Client: How does a nanobody grip a surface where greasy side chains and exposed backbone lie beside acidic loops? My target is the cyanophage baseplate Pam3 plug gp18 domain-containing protein.

Target sequence: MIDMNLLARSQEFDIQLSGVNYHLSVTYRGPAGWTLDIMTQDKELILAGIPIVSGVDILEQYQYMGFKGSLFFVCEDMEDELSYEQFGVRNKLYFKTIDG

Starting nanobody: EVQLVESGGGVVQPGGSLRLSCAASGFTFSTSPMYWYRQAAGIERELIASILSDDLTRYVKSVKGRFTISRDNSENTMYLQMNSLRAEDTGLYYCAKLAGLGGFRRLNSPRANLYWGQGTLVTVSS

The predicted pose of the binder on its target:
């Protein structure tokens, strides 16, 4: 898995899954925690408002849309899942591409 | 059909050790996130450890440094090594796997959709 090296703030960045580029946006929503938007390379929205939930493959239920990879949110202390300050520090977003 | 069978529970003194096993079948084990939960009497099940597809492991604070989750993909078996056991570790221990499209639900939520084993009892008594 590849650590995205994010910061403890709302931000946008790119990833590549099996040669396909995506633009991602992570946003802090307060008590609801963090959400993810997935866009095309040209910033056209594909999916919005996906809850960033720890310990699961966030993309699993969207594989029918052609995503060739996995996205995991991993917390050093599972109790801190909703923390603003720990995002990118102790709570990290990882991706894994299918390089078949 | 997904099957999960826990074993290795028993009675131990405080400070002792146990190794729990979870025999798994009916799914692709090596790529599936797997979890350990425990339940003390009168309390909801709580997530205590997780192991992801690349064998990344995470723990709740109450067991971190004392418990180690691992798996052997050639045997389709997950383990929980429990060291420095305390009386508060007494309970029924379950292995678990996500059922279907459960990715929107937090793993400690009662609405998380999981397959469970039958559980194995761990008793830590003086």
């Amino acid at each position: 898995m590849i650590d995205m090296n994010l910061l403890a703030r709302s931000q946008e960045f790119d990833i590549q899954l099996s040669g396909v580029n995506y633009h991602l946006s992570v946003t802090y929503r307060g008590p609801a925690g963090w959400t993810l938007d997935i866009m095309t390379q040209d910033k056209e929205l594909i999916l919005a408002g996906i809850p960033i939930v720890s310990g699961v493959d966030i993309l699993e239920q969207y594989q029918y849309m052609g995503f060739k990879g996995s996205l995991f949110f991993v917390c050093e202390d599972m109790e801190d899942e909703l923390s603003y300050e720990q995002f990118g520090v102790r709570n990290k977003l990882y991706f894994k591409t299918i390089d078949g | 059909e997904v099957q999960l069978v826990e074993s290795g529970g028993g009675v131990v003194q405080p400070g002792g050790s146990l190794r729990l096993s979870c025999a798994a079948s009916g799914f692709t084990f090596s790529t599936s996130p797997m979890y350990w939960y425990r339940q003390a009497a009168g309390i909801e099940r709580e997530l205590i450890a997780s192991i992801l597809s690349d064998d990344l492991t995470r723990y709740v604070k109450s067991v971190k440094g004392r418990f180690t989750i691992s798996r052997d993909n050639s045997e389709n078996t997950m383990y929980l090594q429990m060291n420095s056991l305390r009386a508060e570790d007494t309970g029924l221990y379950y292995c678990a796997k996500l059922a279907g499209l459960g990715g929107f639900r937090r793993l400690n939520s009662p609405r998380a959709n999981l397959y469970w084993g039958q559980g194995t009892l761990v008793t830590v008594s003086s």

Consultant: It has to cover the nonpolar parts without leaving buried polar groups unpartnered. All structures and outcomes here are computed, not measured. Numbering is sequential along each chain, rather than by an antibody scheme.

Client: Does S50N in the binder's CDR2 improve binding, or is it a liability?

Consultant: It improves predicted binding. Ser50 only grazes target Met78, whereas the longer Asn rests against it, which may explain the gain. Binder Leu56 also moves from target Met1 to Val74. This mutant becomes the current lead.

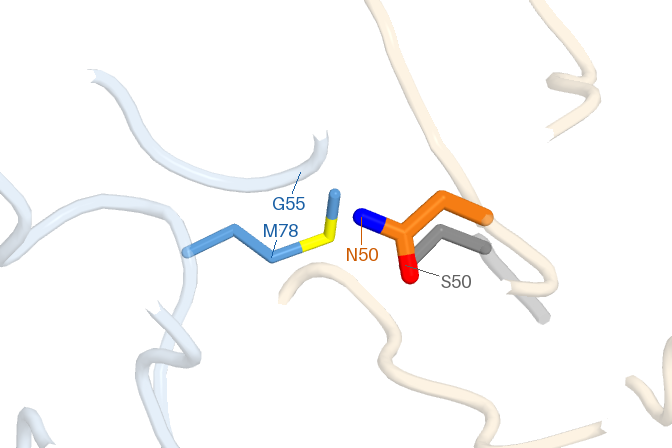
S50N beside target Gly55 and Met78, with the old side chain gray, the new one orange and target residues blue. The close-ups each come from a single predicted structure, whose polar contacts are dashed; only those that persist from model to model count as bonds in the text.

Client: What follows from L52V with L98A?

Consultant: Decline, predicted to be steep. In the lead, CDR2 Leu52 covers target Gly55 and Phe72, and CDR3 Leu98 meets target Val56. The mutant has no reliable placement. Both swaps trim hydrophobic bulk, but their effects can't be separated.

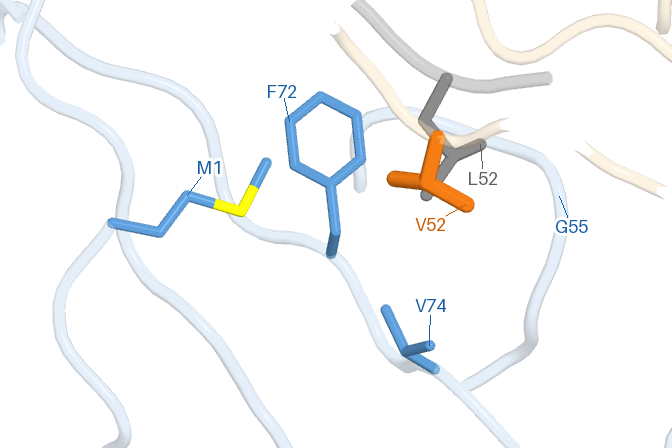
L52V near target Met1, Gly55, Phe72 and Val74.

Client: What would F104P do to complex formation?

Consultant: It is predicted to leave it about the same. CDR3 Phe104 touches target Ile50, Pro51, Gln61 and Tyr62. Proline trades the latter pair for Val53 and Ile58, while the backbone of binder Gly103 hydrogen-bonds to target Gln61. The exchange seems even, and the lead keeps Phe.

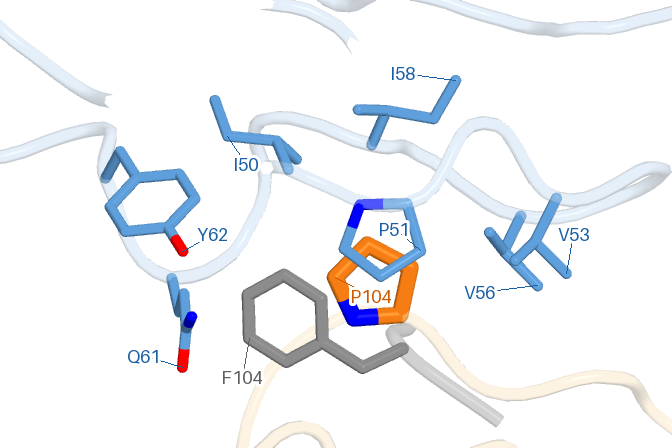
F104P among target Ile50, Pro51, Val53, Ile58, Gln61 and Tyr62.

Client: Is binding preserved with R58H?

Consultant: No, it's predicted to fall sharply. CDR2 Arg58 lies along target Val74, Cys75, Glu76 and Met78, forming a salt bridge with Glu76. Histidine yields no dependable complex; perhaps its rigid ring can't follow that stretch as a flexible chain can.

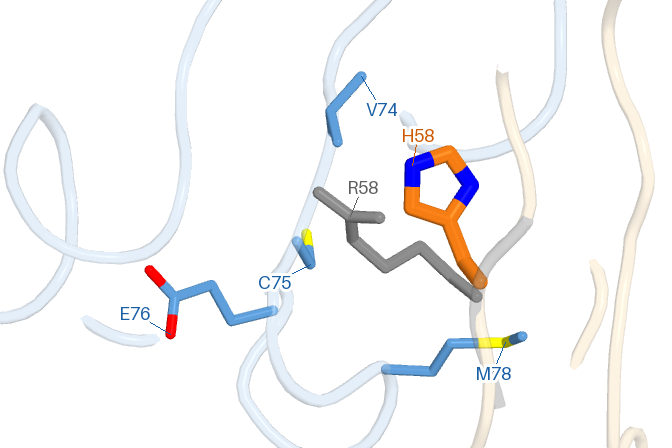
R58H beside target Val74, Cys75, Glu76 and Met78.

Client: Is N50D with L98F a help or a liability?

Consultant: A predicted liability. Asp50 only skims target Gly55 and Met78, loosening Asn's contact with the methionine, while Phe98 meets target Val56 as Leu did. The binder shifts, and its Asp54 loses a salt bridge to target Lys96. Either the added charge near an acidic surface or the larger ring could be responsible.

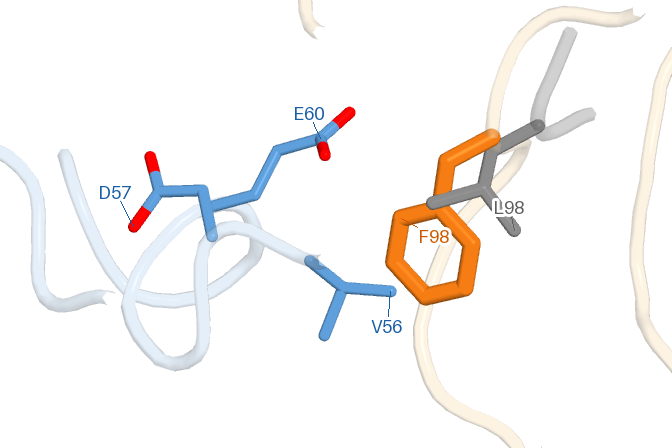
L98F near target Val56, Asp57 and Glu60.

Client: Give me a verdict on L107E.

Consultant: Decline, and a large one by prediction. CDR3 Leu107 sits against target Gly55 and Val56. No convincing bound arrangement emerges with glutamate, probably because burying a charge there is costly.

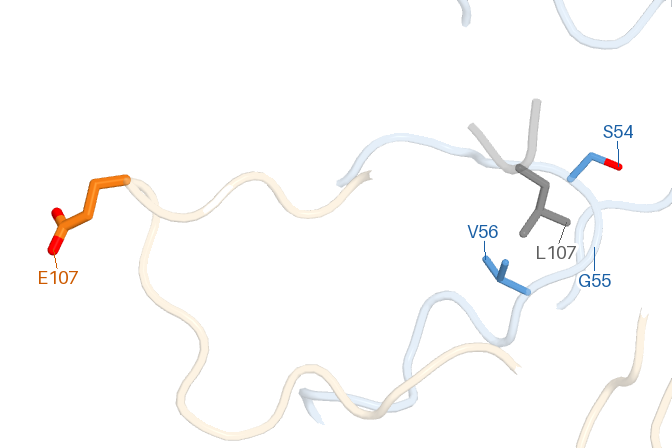
L107E laid onto the earlier design's pose, by target Ser54, Gly55 and Val56.

Client: How would L107Y affect complex formation?

Consultant: It is predicted to be strongly disfavoured, again without a trustworthy structure. Tyrosine is uncharged, so the spot over target Gly55 and Val56 seems to select for size and shape too.

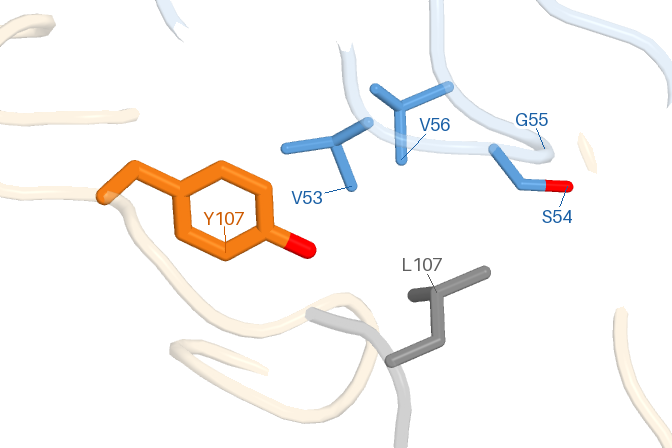
L107Y laid onto the earlier design's pose, by target Val53, Ser54, Gly55 and Val56.

Client: Does binding survive R58Q?

Consultant: It's predicted to be preserved and improved. Glutamine gives up arginine's salt bridge to target Glu76, stays against Val74 and Met78, and hydrogen-bonds to Ser54 and the backbone of Gly55 and Cys75. Binder Tyr59 now pairs backbone to backbone with target Met78, and binder Leu56 adds target Met1 and Tyr94, though binder Asp54 loses its salt bridge. An amide both donates and accepts hydrogen bonds, which plausibly suits exposed backbone. This is now the current lead.

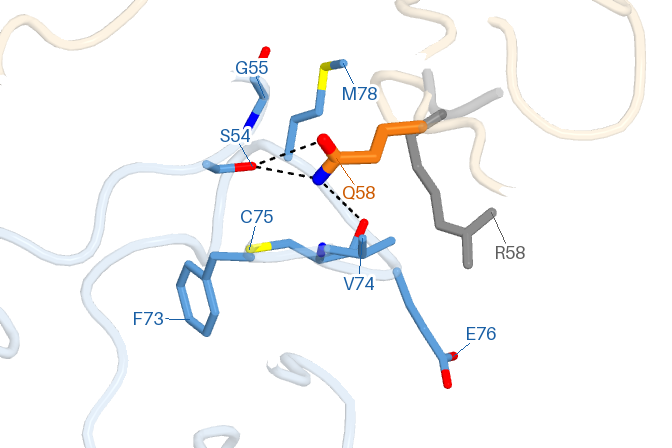
R58Q among target Ser54, Gly55, Val74, Cys75, Glu76 and Met78.

Client: What is the consequence of L101G with L114F?

Consultant: None, to judge by the prediction. Glycine drops Leu101's contacts with target Glu60 and Gln61, and binder position 114 has no lasting contact either way. Both CDR3 positions look peripheral, and neither swap is kept.

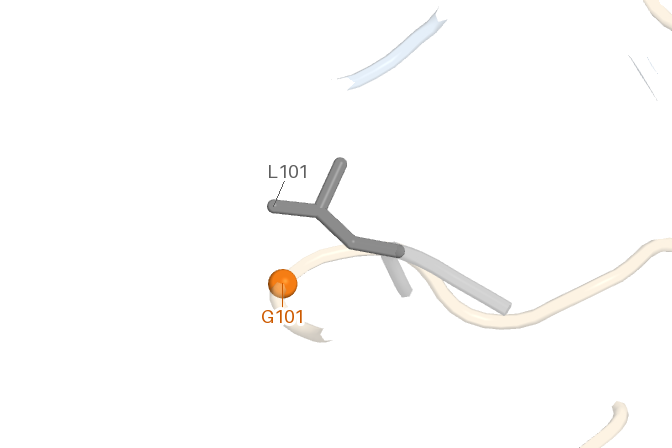
L101G, with the old binder laid onto the new pose and no target residue close enough to draw.

Client: What do you expect of P33K for complex formation?

Consultant: It is predicted to be disfavoured. CDR1 Pro33 lightly brushes target Gly55 and Phe72. Lysine leans on Phe72 and makes a salt bridge with target Glu60, but binder Asn50 loses target Met78. The ion pair may not repay that loss or the loss of proline's rigidity.

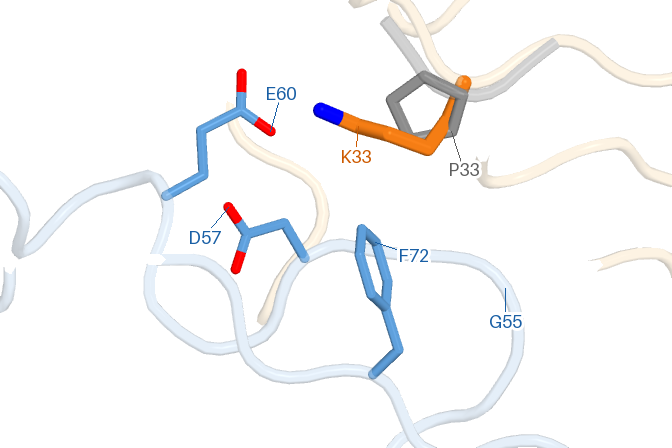
P33K near target Gly55, Asp57, Glu60 and Phe72.

Client: Is binding preserved in the L101V mutant?

Consultant: Yes, essentially, as modelled. Valine keeps target Gln61 and lets go of Glu60, consistent with the tolerance for glycine here. The lead is unchanged.

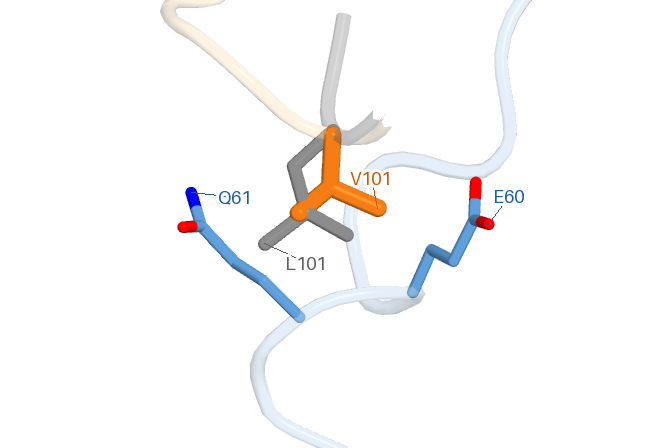
L101V beside target Glu60 and Gln61.

Client: Does N50S with L52I help binding or hurt it?

Consultant: It helps predicted binding. Ile52 keeps leucine's contacts with target Gly55 and Phe72 and adds Val74, while the restored Ser50 eases off target Met78. Binder Pro33 settles onto target Phe72 and binder Arg106 onto target Val53, though binder Gln58 loses its bond to target Ser54. Isoleucine's branching may fit the patch better, but neither swap is tested alone here. Both enter the current lead.

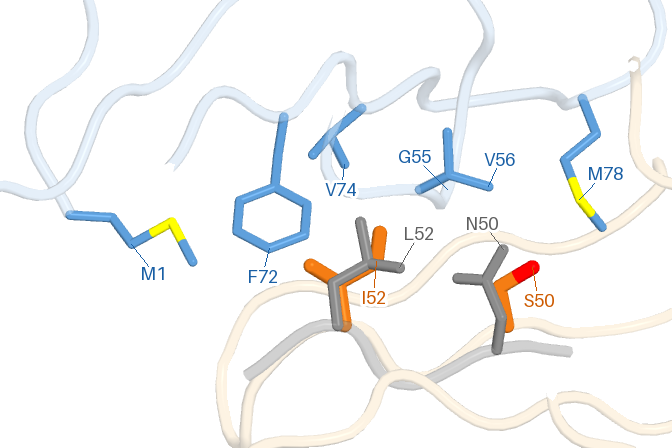
L52I and N50S among target Gly55, Phe72, Val74 and Met78.

Client: Your verdict on L56I?

Consultant: Decline, says the prediction. CDR2 Leu56 spans target Met1, Val74 and Tyr94, and isoleucine loses Tyr94. Branching nearer the backbone apparently costs reach here, even though binder Gln58 regains its bond to target Ser54.

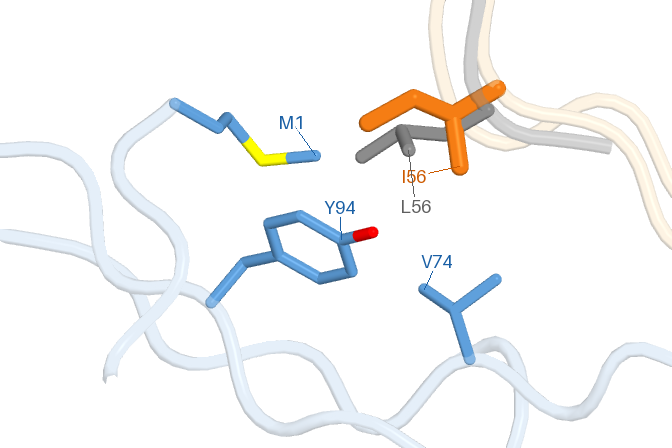
L56I beside target Met1, Val74 and Tyr94.

Client: How does complex formation fare with F104H?

Consultant: It is predicted to be largely unaffected. In this lead Phe104 touches only target Gln61, and histidine holds no persistent contact. As with proline, the phenyl ring seems dispensable. The swap isn't carried forward.

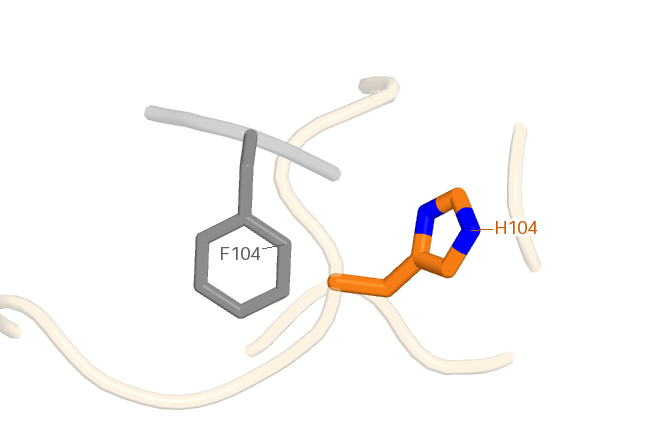
F104H, with the old binder laid onto the new pose and no target residue close enough to draw.

Client: Is binding retained with F104T and L107F together?

Consultant: No, it's predicted to be greatly reduced. The lead's Phe104 meets target Gln61 and its Leu107 covers target Gly55 and Val56, but the mutant can't be placed with any certainty. I suspect Phe107, since position 104 tolerates other swaps and Tyr107 alone fares badly.

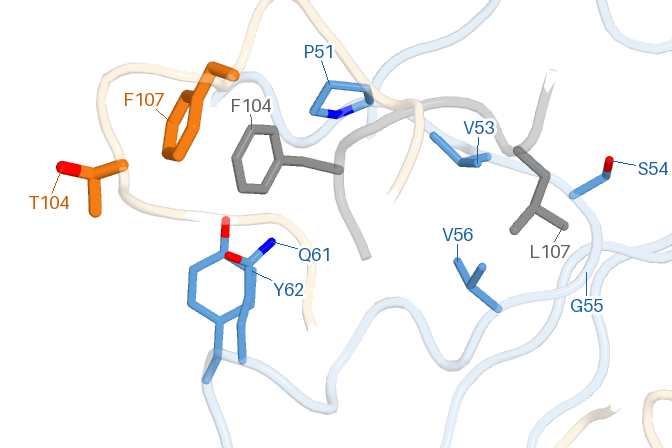
L107F and F104T laid onto the earlier design's pose, near target Pro51, Gly55, Val56 and Gln61.

Client: Is I52Y an asset or a liability?

Consultant: A severe liability, by prediction. Ile52 nestles against target Gly55, Phe72 and Val74, whereas tyrosine gives no well-defined complex. Its ring is probably too large for that space.

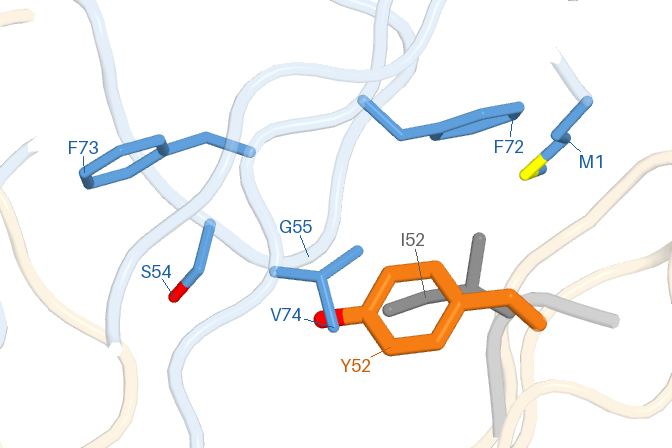
I52Y near target Gly55, Phe72, Phe73 and Val74.

Client: Sum up Y59V.

Consultant: Decline, expected to be large. CDR2 Tyr59 shares a backbone hydrogen bond with target Met78; valine merely brushes target Glu76 and Met78. Binder Val60 also loses its contact with target Glu79, and binder Lys61 its backbone bond to it. Since Tyr59 binds through its backbone, its ring may serve to hold this segment in position.

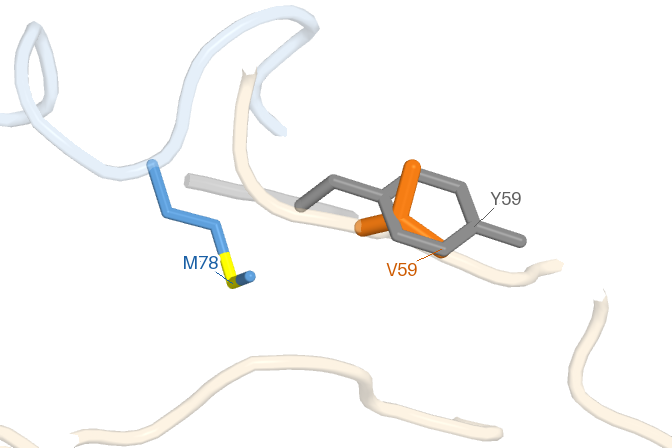
Y59V beside target Met78.

Client: What is the outlook for complex formation with P33T and L56Y?

Consultant: It is predicted to be disfavoured. Thr33 exchanges proline's contact with target Phe72 for hydrogen bonds to Glu60. Tyr56 keeps target Met1 and Val74 but trades Tyr94 for Phe72 and Lys96. The binder shifts and its salt bridges rearrange; its Ile52 leaves target Val74, and its Tyr59 loses the bond to target Met78. Those losses may outweigh the new polar contacts, though neither swap can be singled out.

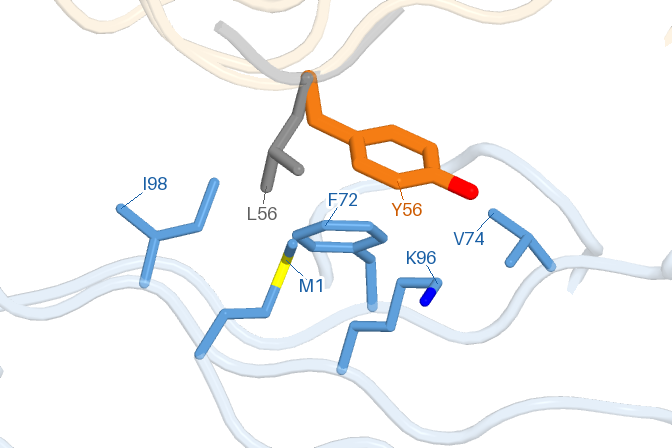
L56Y, with the old binder laid onto the new pose, near target Met1, Phe72, Val74 and Lys96.

Client: Which design ranks highest overall?

Consultant: The lead that emerges from N50S with L52I. Since position 50 returns to serine, it differs from the start only by L52I and R58Q. Its predicted binding is far better than the starting nanobody's, and its interface is modelled with confidence.

Its sequence: EVQLVESGGGVVQPGGSLRLSCAASGFTFSTSPMYWYRQAAGIERELIASIISDDLTQYVKSVKGRFTISRDNSENTMYLQMNSLRAEDTGLYYCAKLAGLGGFRRLNSPRANLYWGQGTLVTVSS

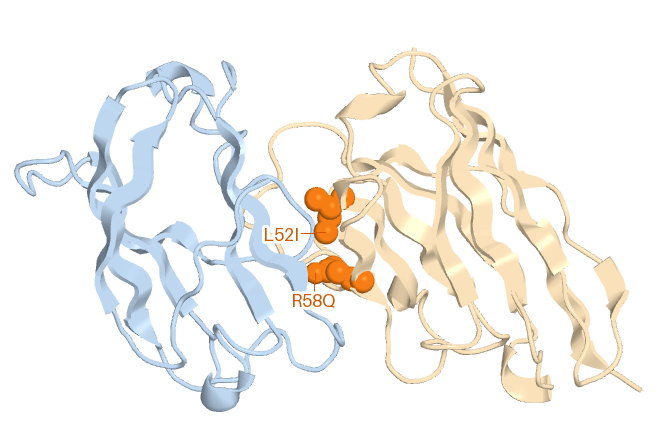
The whole final complex, target pale blue and binder pale orange, with the side chains changed by L52I and R58Q as orange spheres.

Client: So what does this target want from a binder?

Consultant: The predictions favour closely fitted aliphatic side chains: binder Ile52 over target Gly55, Phe72 and Val74, binder Leu56 reaching target Tyr94, and binder Leu107 on target Gly55 and Val56. Binder Leu98 also meets Val56, though its contribution is never isolated.

They also favour hydrogen bonds to the target's backbone, from the amide of binder Gln58 to Cys75 and from the main chain of binder Tyr59 to Met78. Binder Tyr35 adds a backbone bond, and binder Lys61, Lys64 and Arg106 pair with the acidic loop, but none of these is varied. Binder Pro33 is best kept, while positions 101 and 104 tolerate change.

They argue against aromatic rings at binder positions 52 and 107, an acid at 107, histidine at 58, valine at 59, and gaining polar contacts with target Glu60 at the expense of the existing fit.